# Binder substitutions against a YlbF family regulator

The target is a YlbF family regulator.

Target sequence: MASVYELARNLGEELKNTPQVMELMSAKKAYEESPEIAAAVEEYTRLHQEFEAKMQKGGISAEEQKAFSEDMAKRGEEIRNNKIAADLFAAEMNFNNFMNSIFTIVTSTLTGEEPAESGCSPSACASCGGGCH

Starting binder sequence: DDEERELERKKRLFSFRAEFHMIDAVKAIKDAKSLKERLGIAAFALQAFGTFVAENPEAVEKSDVKNFTSTVVNAALHPN

Predicted starting complex, target first:
């Protein structure tokens, strides 16, 4: 009879072959290898470091600090909207949701509780025009 | 030196990912209406961050971990 550690190892091996893990590994590689992303992130990091140095000297107004924060939020969003970065962030979310679903199966099996999914009660269902999402 | 430059590049790429996962988590926490919801979102974010750290052990700085953890927990406990 397999130990729980052997079962966990087997699960890990099967997870390697899931589209969620394969897509994550592919997106991570593309992100890490992209010269465009690396250059953009380097510039983003440099601007943060430059502003921090100004902050240490003093004389930065609240308006300047707000303007810097808004500029950096815009720059960060531009990087995240790059397809390579966007694909990584989406793959990370998909993987995390997938792993959470697996852990939910484990915990529900332990407690004997069934996950609440696949729909609403008949009295609150979407056939009533808005009681479910 | 090439290895050092590549490691620093990986650290910058990791820190950017972590920062934006943290920002997204804080936004979701601030939209929640109860302490229970805020704590649930925070717990999920910390679990996801732990996975992210485990994938990238060489790129992780202690400051990234401290910043992410304290920011997410503080947002959940002190939403204003």
């Amino acid at each position: 009879m397999a130990s729980v550690y052997e079962l966990a190892r087997n699960l890990g091996e099967e997870l390697k072959n899931t589209p969620q893990v394969m897509e994550l590994m592919s997106a991570k590689k593309a992100y890490e290898e992209s010269p465009e992303i690396a250059a953009a992130v380097e510039e983003y990091t440099r601007l943060h470091q430059e502003f921090e140095a100004k902050m240490q000297k003093g004389g930065i107004s609240a308006e300047e600090q707000k303007a810097f924060s808004e500029d950096m939020a815009k720059r960060g969003e531009e990087i995240r909207n790059n397809k390579i970065a966007a694909d990584l962030f989406a793959a990370e979310m998909n993987f995390n949701n997938f792993m959470n679903s697996i852990f939910t199966i484990v915990t529900s099996t332990l407690t004997g509780e069934e996950p609440a999914e696949s729909g609403c009660s008949p009295s609150a269902c979407a056939s009533c025009g808005g009681g479910c999402h | 030196d090439d290895e050092e430059r590549e490691l620093e590049r990986k650290k910058r790429l990791f820190s950017f990912r972590a920062e934006f996962h943290m920002i997204d988590a804080v936004k979701a926490i601030k939209d929640a209406k109860s302490l229970k919801e805020r704590l649930g979102i925070a717990a999920f974010a910390l679990q996801a961050f732990g996975t992210f750290v485990a994938e990238n052990p060489e790129a992780v700085e202690k400051s990234d971990v401290k910043n992410f953890t304290s920011t997410v927990v503080n947002a959940a406990l002190h939403p204003n």

All structures and outcomes here come from computation, and none has been measured.

## The two binder helices

Round 1. Is E55F, in binder helix 2, predicted to enhance binding to the target?

Result: Yes, greatly. The glutamate only grazes target K28, whereas the phenylalanine settles against target L24, M25 and F95. These side chains form a nonpolar patch, and covering it with an aromatic ring probably accounts for the gain. The E55F variant becomes the parent, the best design so far, on which the next substitution is made.

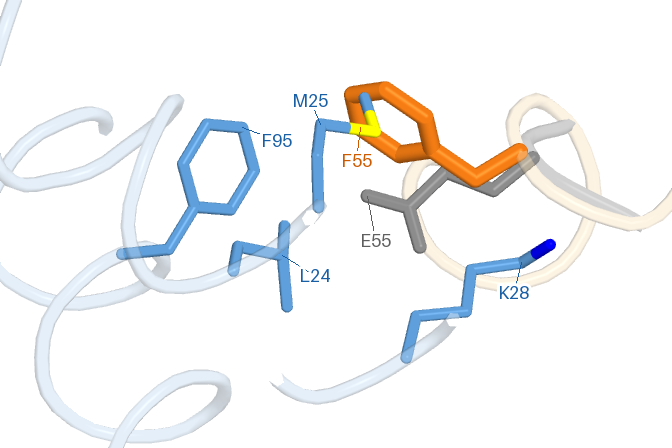
E55F is shown with the old side chain in gray, the new one in orange, and target L24, M25, K28 and F95 in blue. Dashes in these pictures mark polar contacts in a single prediction; the text goes by what most predictions agree on, which may be fewer bonds.

Round 2. How does A25L, in binder helix 1, look for binding?

Result: Poor; predicted binding deteriorates sharply. Neither alanine nor leucine makes a lasting contact with the target, so the contacts do not explain the loss. One possibility is that the larger side chain crowds the binder's own fold. The parent keeps A25.

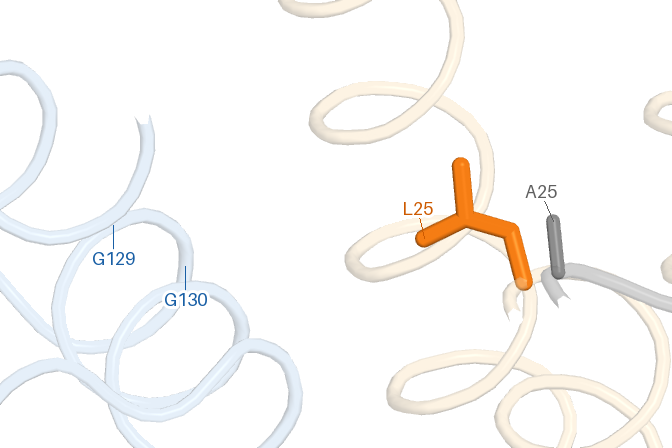
A25L is shown with target G129 and G130.

## Helix 1 and the surface around target R80

Round 3. Does D24P reduce modelled binding to the target?

Result: Yes, severely. The aspartate forms a salt bridge with target R80, while proline has no stable partner. Binder F16 also loses contact with target R80 and F89, and binder F20 with target Y44. Proline lacks both the charge and the backbone hydrogen that a helix uses for bonding, so it may disturb helix 1 as well as break the bridge. D24 stays.

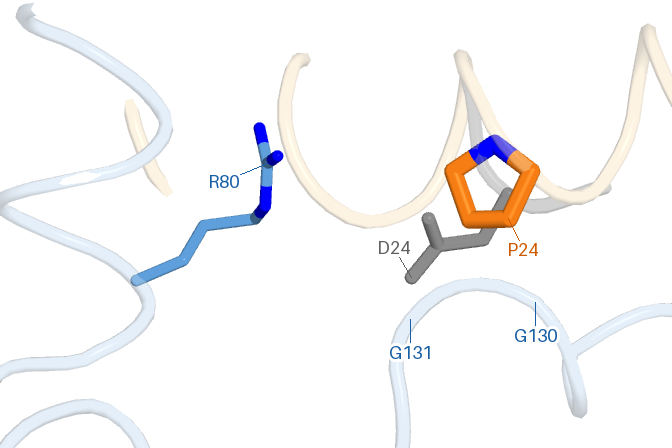
D24P is shown with target R80, G130 and G131.

Round 4. Does the F16N variant lose or gain affinity relative to the parent?

Result: It loses a great deal of predicted affinity. The phenylalanine lies among target V41, Y44, G76, I79, R80 and F89, but asparagine reaches only V41. The binder shifts on the target, and other contacts rearrange. A small polar amide seems unable to fill this largely nonpolar pocket, and F16 is retained.

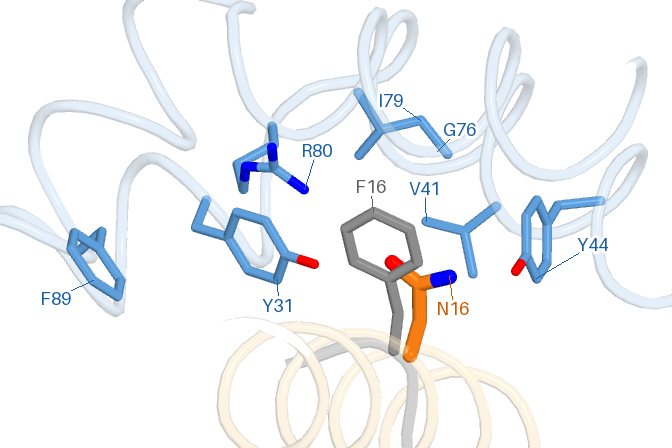
F16N is shown with target V41, Y44, G76, I79, R80 and F89.

Round 5. Will the target be bound less tightly after F20R?

Result: Yes, it is predicted to be bound less tightly. Arginine keeps the ring's contacts with target G76 and F89 and adds a salt bridge to E77, but gives up Y44 and R80. One turn away, binder F16 loses target R80 and F89. The new charge pair apparently cannot repay the lost aromatic packing, and the parent keeps F20.

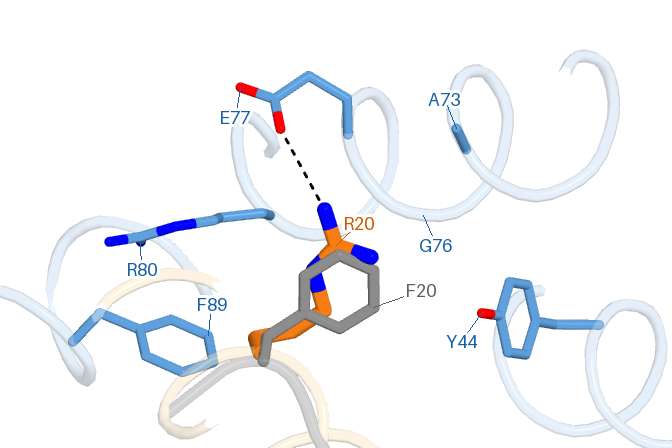
F20R is shown with target Y44, G76, E77, R80 and F89.

## Helix 2 beside target F95

Round 6. How does T51F change binding to the target?

Result: It boosts predicted binding. Threonine scarcely reaches target F95, while phenylalanine rests against F95, M99 and F103. Position 51 is one turn from binder F55, so the new ring probably extends the same hydrophobic contact along the target helix. T51F joins E55F in the parent.

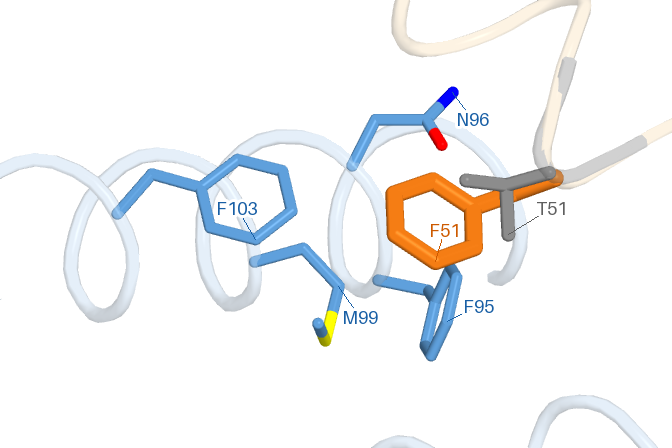
T51F is shown with target F95, N96, M99 and F103.

## Helix 1 along target Y31 to T45

Round 7. Is the L13F variant expected to enhance binding?

Result: No, it is expected to reduce binding greatly. Leucine fits against target Y31, E32, I37 and V41, with a backbone hydrogen bond to Y31. Phenylalanine trades I37 for A38 and loses that bond. Binder R9 also lets go of target E32 and A38, and binder R12 of target E42. The ring may be too bulky here, prying its neighbours away. L13 stays.

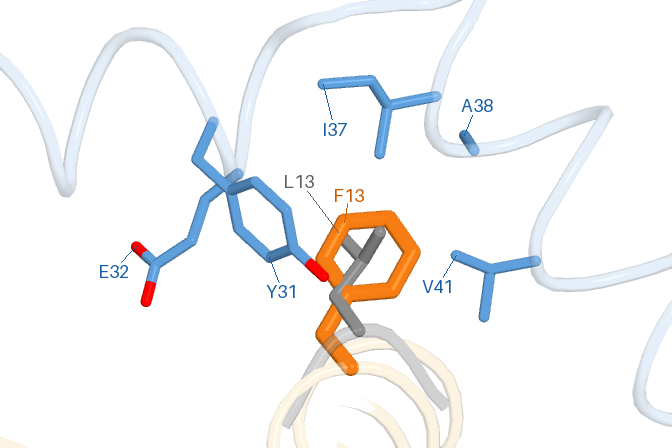
L13F is shown with target Y31, E32, I37, A38 and V41.

Round 8. How does F16M look for binding?

Result: Poor, with a large drop in computed binding. Methionine still touches target V41, Y44 and I79 but misses G76 and R80, and binder F20 exchanges target Y44 for I79. Taken with F16N, this suggests that being nonpolar is not enough and that the pocket favors a broad, rigid ring. The parent is unchanged.

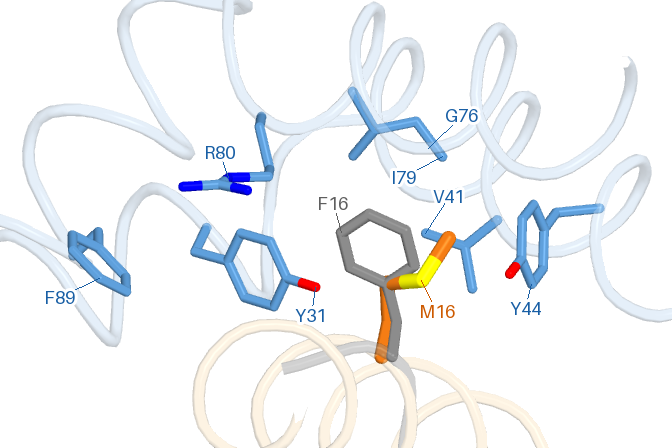
F16M is shown with target V41, Y44, G76, I79 and R80.

Round 9. Does R12K reduce binding to the target?

Result: No, predicted binding holds about level. Both long, positive side chains lie against target E42 and T45, and lysine adds a salt bridge to E42. The bridge brings no clear benefit, perhaps because water competes for the charges. The parent keeps R12.

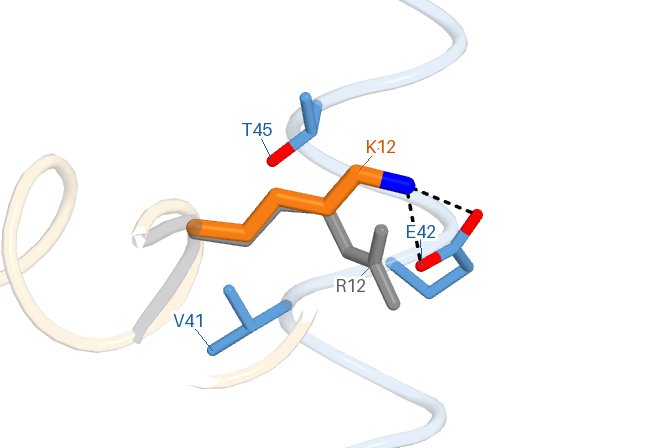
R12K is shown with target V41, E42 and T45.

Round 10. Relative to the parent, does R17F lose or gain affinity?

Result: It loses affinity in the prediction. Arginine leans on target Y31, L88 and F89 while forming a salt bridge with E92. Phenylalanine touches all of these, plus A85, but cannot pair with the charge. Binder F14 gains target contacts, while binder R9, R12 and F16 lose some. Arginine's mix of a nonpolar stem and a charged tip probably suits this site better, and it stays.

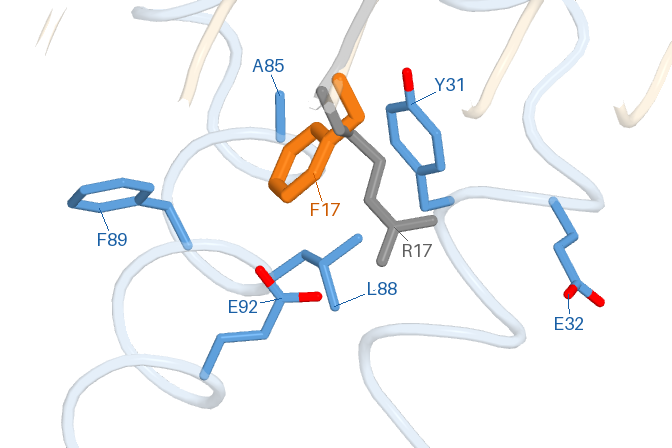
R17F is shown with target Y31, A85, L88, F89 and E92.

Round 11. Will the target be held less tightly after R12H?

Result: No, the modelled hold is about equally tight. Histidine preserves the contacts with target E42 and T45 and adds a hydrogen bond to E42. Since arginine, lysine and histidine fare alike, position 12 appears tolerant, at least among these polar side chains. R12 remains in the parent.

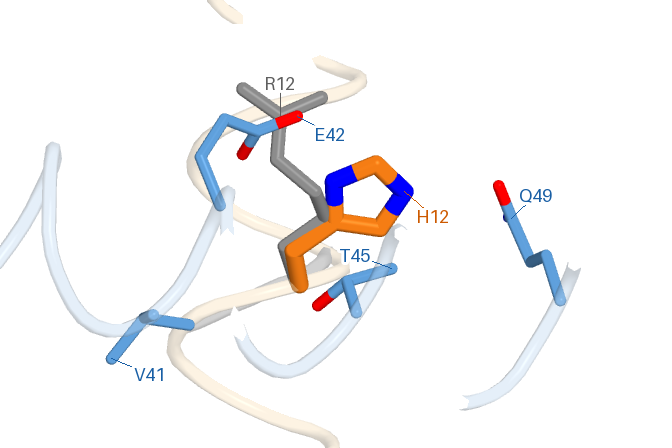
R12H is shown with target V41, E42, T45 and Q49.

## Helix 2 opposite target E92 and N96

Round 12. Briefly, what does A48G do to binding?

Result: It boosts computed binding. Alanine sits against target N96, whereas glycine makes a backbone hydrogen bond to it. Binder F44 and Q47 also gain hydrogen bonds with N96, and F44 reaches target M93. Glycine usually costs helix stability, but removing the methyl group here plausibly lets the two helices draw closer. A48G is carried forward.

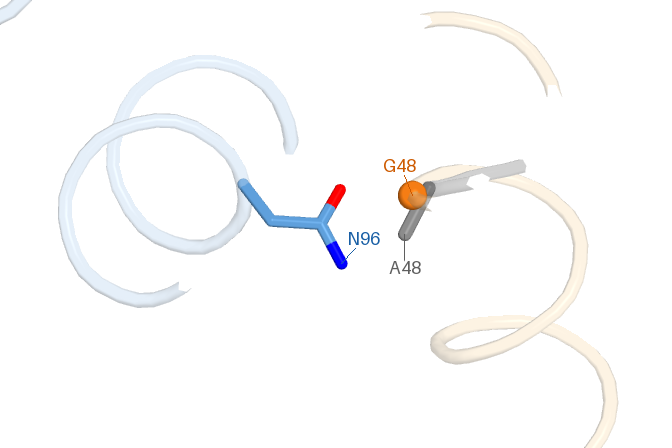
A48G is shown with target N96.

Round 13. Does the F52M variant enhance binding to the target?

Result: Yes, it enhances predicted binding. Both side chains merely brush target E92, so their own contacts do not explain the gain. Nearby, binder loop residue N56 regains a hydrogen bond to target K28 that the starting design has. The flexible methionine may let this end of helix 2 settle more easily. F52M enters the parent.

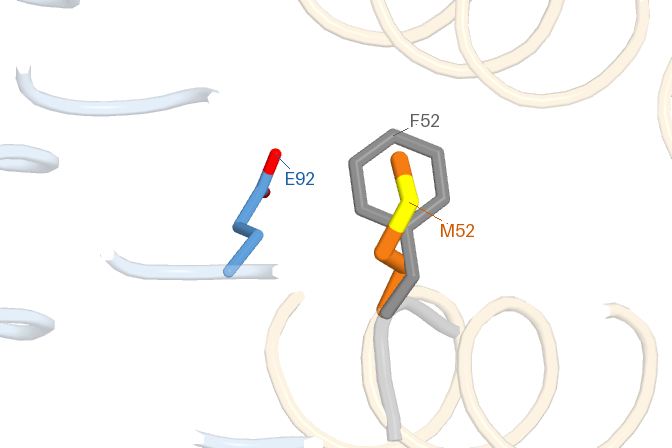
F52M is shown with target E92.

## Helix 1 at the pocket by target V41

Round 14. How does F16D look for binding?

Result: Poor; modelled binding deteriorates. Aspartate makes a hydrogen bond to target Y31 but keeps only V41 of the ring's partners. Binder E19 and F20 also stop resting against target Y44, and gains elsewhere on helix 1 do not compensate. As with asparagine and methionine, the likely cause is an underfilled pocket. F16 is retained.

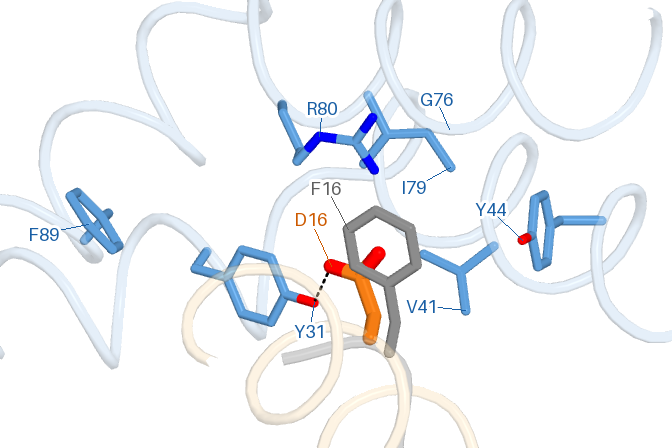
F16D is shown with target Y31, V41, Y44, I79 and F89.

## Helix 2 along target M93 to N100

Round 15. Does F44L reduce binding to the target?

Result: No, binding is predicted to stay about the same. Phenylalanine lies across target M93, N96, N97 and N100. Leucine keeps only the N100 contact and the backbone hydrogen bond to N96. The ring's wider reach over this mostly polar surface seems to add little. The parent keeps F44.

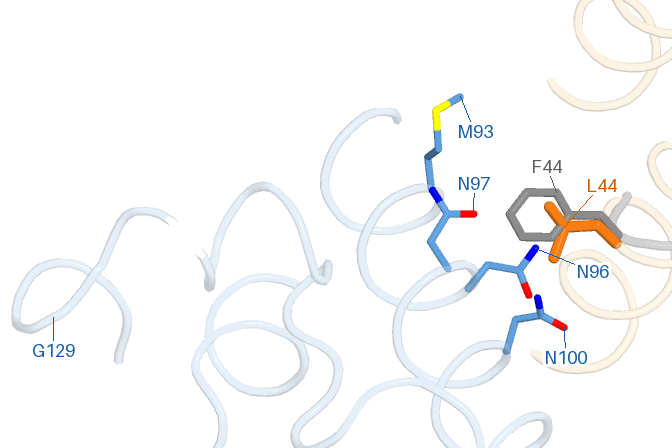
F44L is shown with target M93, N96, N97 and N100.

Round 16. Does G48T bring a loss or a gain of affinity against the parent?

Result: It brings a predicted loss. Threonine makes its own hydrogen bond to target N96 in place of glycine's backbone bond, and binder Q47 and F51 add contacts. However, binder F44, F16 and F20 lose target N100, R80 and Y44, respectively. Both alanine and threonine trail glycine, which suggests that a side chain here interferes with how the binder seats. G48 stays.

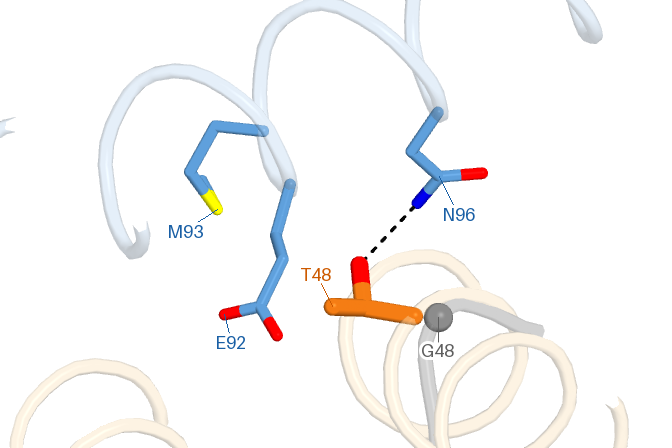
G48T is shown with target E92, M93 and N96.

## The whole interface

The best design carries E55F+T51F+A48G+F52M. It is predicted to bind far better than the starting design, and its interface is modelled with confidence.

Final binder sequence: DDEERELERKKRLFSFRAEFHMIDAVKAIKDAKSLKERLGIAAFALQGFGFMVAFNPEAVEKSDVKNFTSTVVNAALHPN

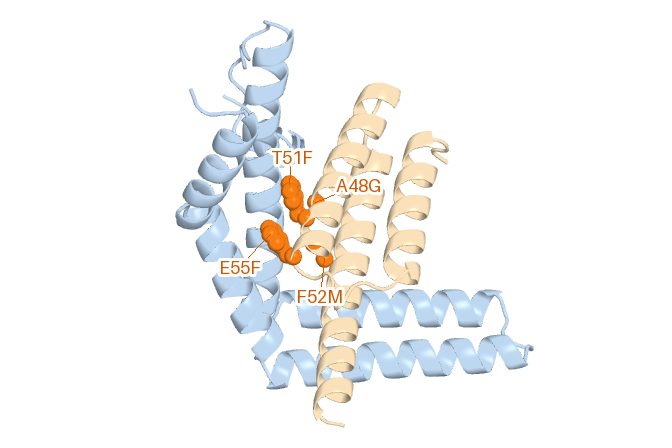
The final complex is shown with the target in pale blue, the binder in pale orange, and the side chains that differ from the start as orange spheres.

On binder helix 1, the predictions favor phenylalanines at 16 and 20, covering the surface around target Y44, G76, R80 and F89. Charged partners flank these rings, with binder R17 pairing with target E92 and binder D24 with target R80. Leucine suits position 13 and alanine position 25, while position 12 accepts arginine, lysine or histidine.

On helix 2, they favor phenylalanines at 51 and 55 against the nonpolar patch of target L24, M25, F95 and M99, together with glycine at 48 opposite target N96. Methionine is preferred to phenylalanine at 52, apparently for indirect reasons, and either leucine or phenylalanine serves at 44.

The predictions argue against replacing the rings at 16 and 20, adding bulk at 13, 25 or 48, exchanging R17 for phenylalanine, or putting proline at 24. A new salt bridge or hydrogen bond is not enough reason to make a substitution, especially when it costs aromatic packing against this target.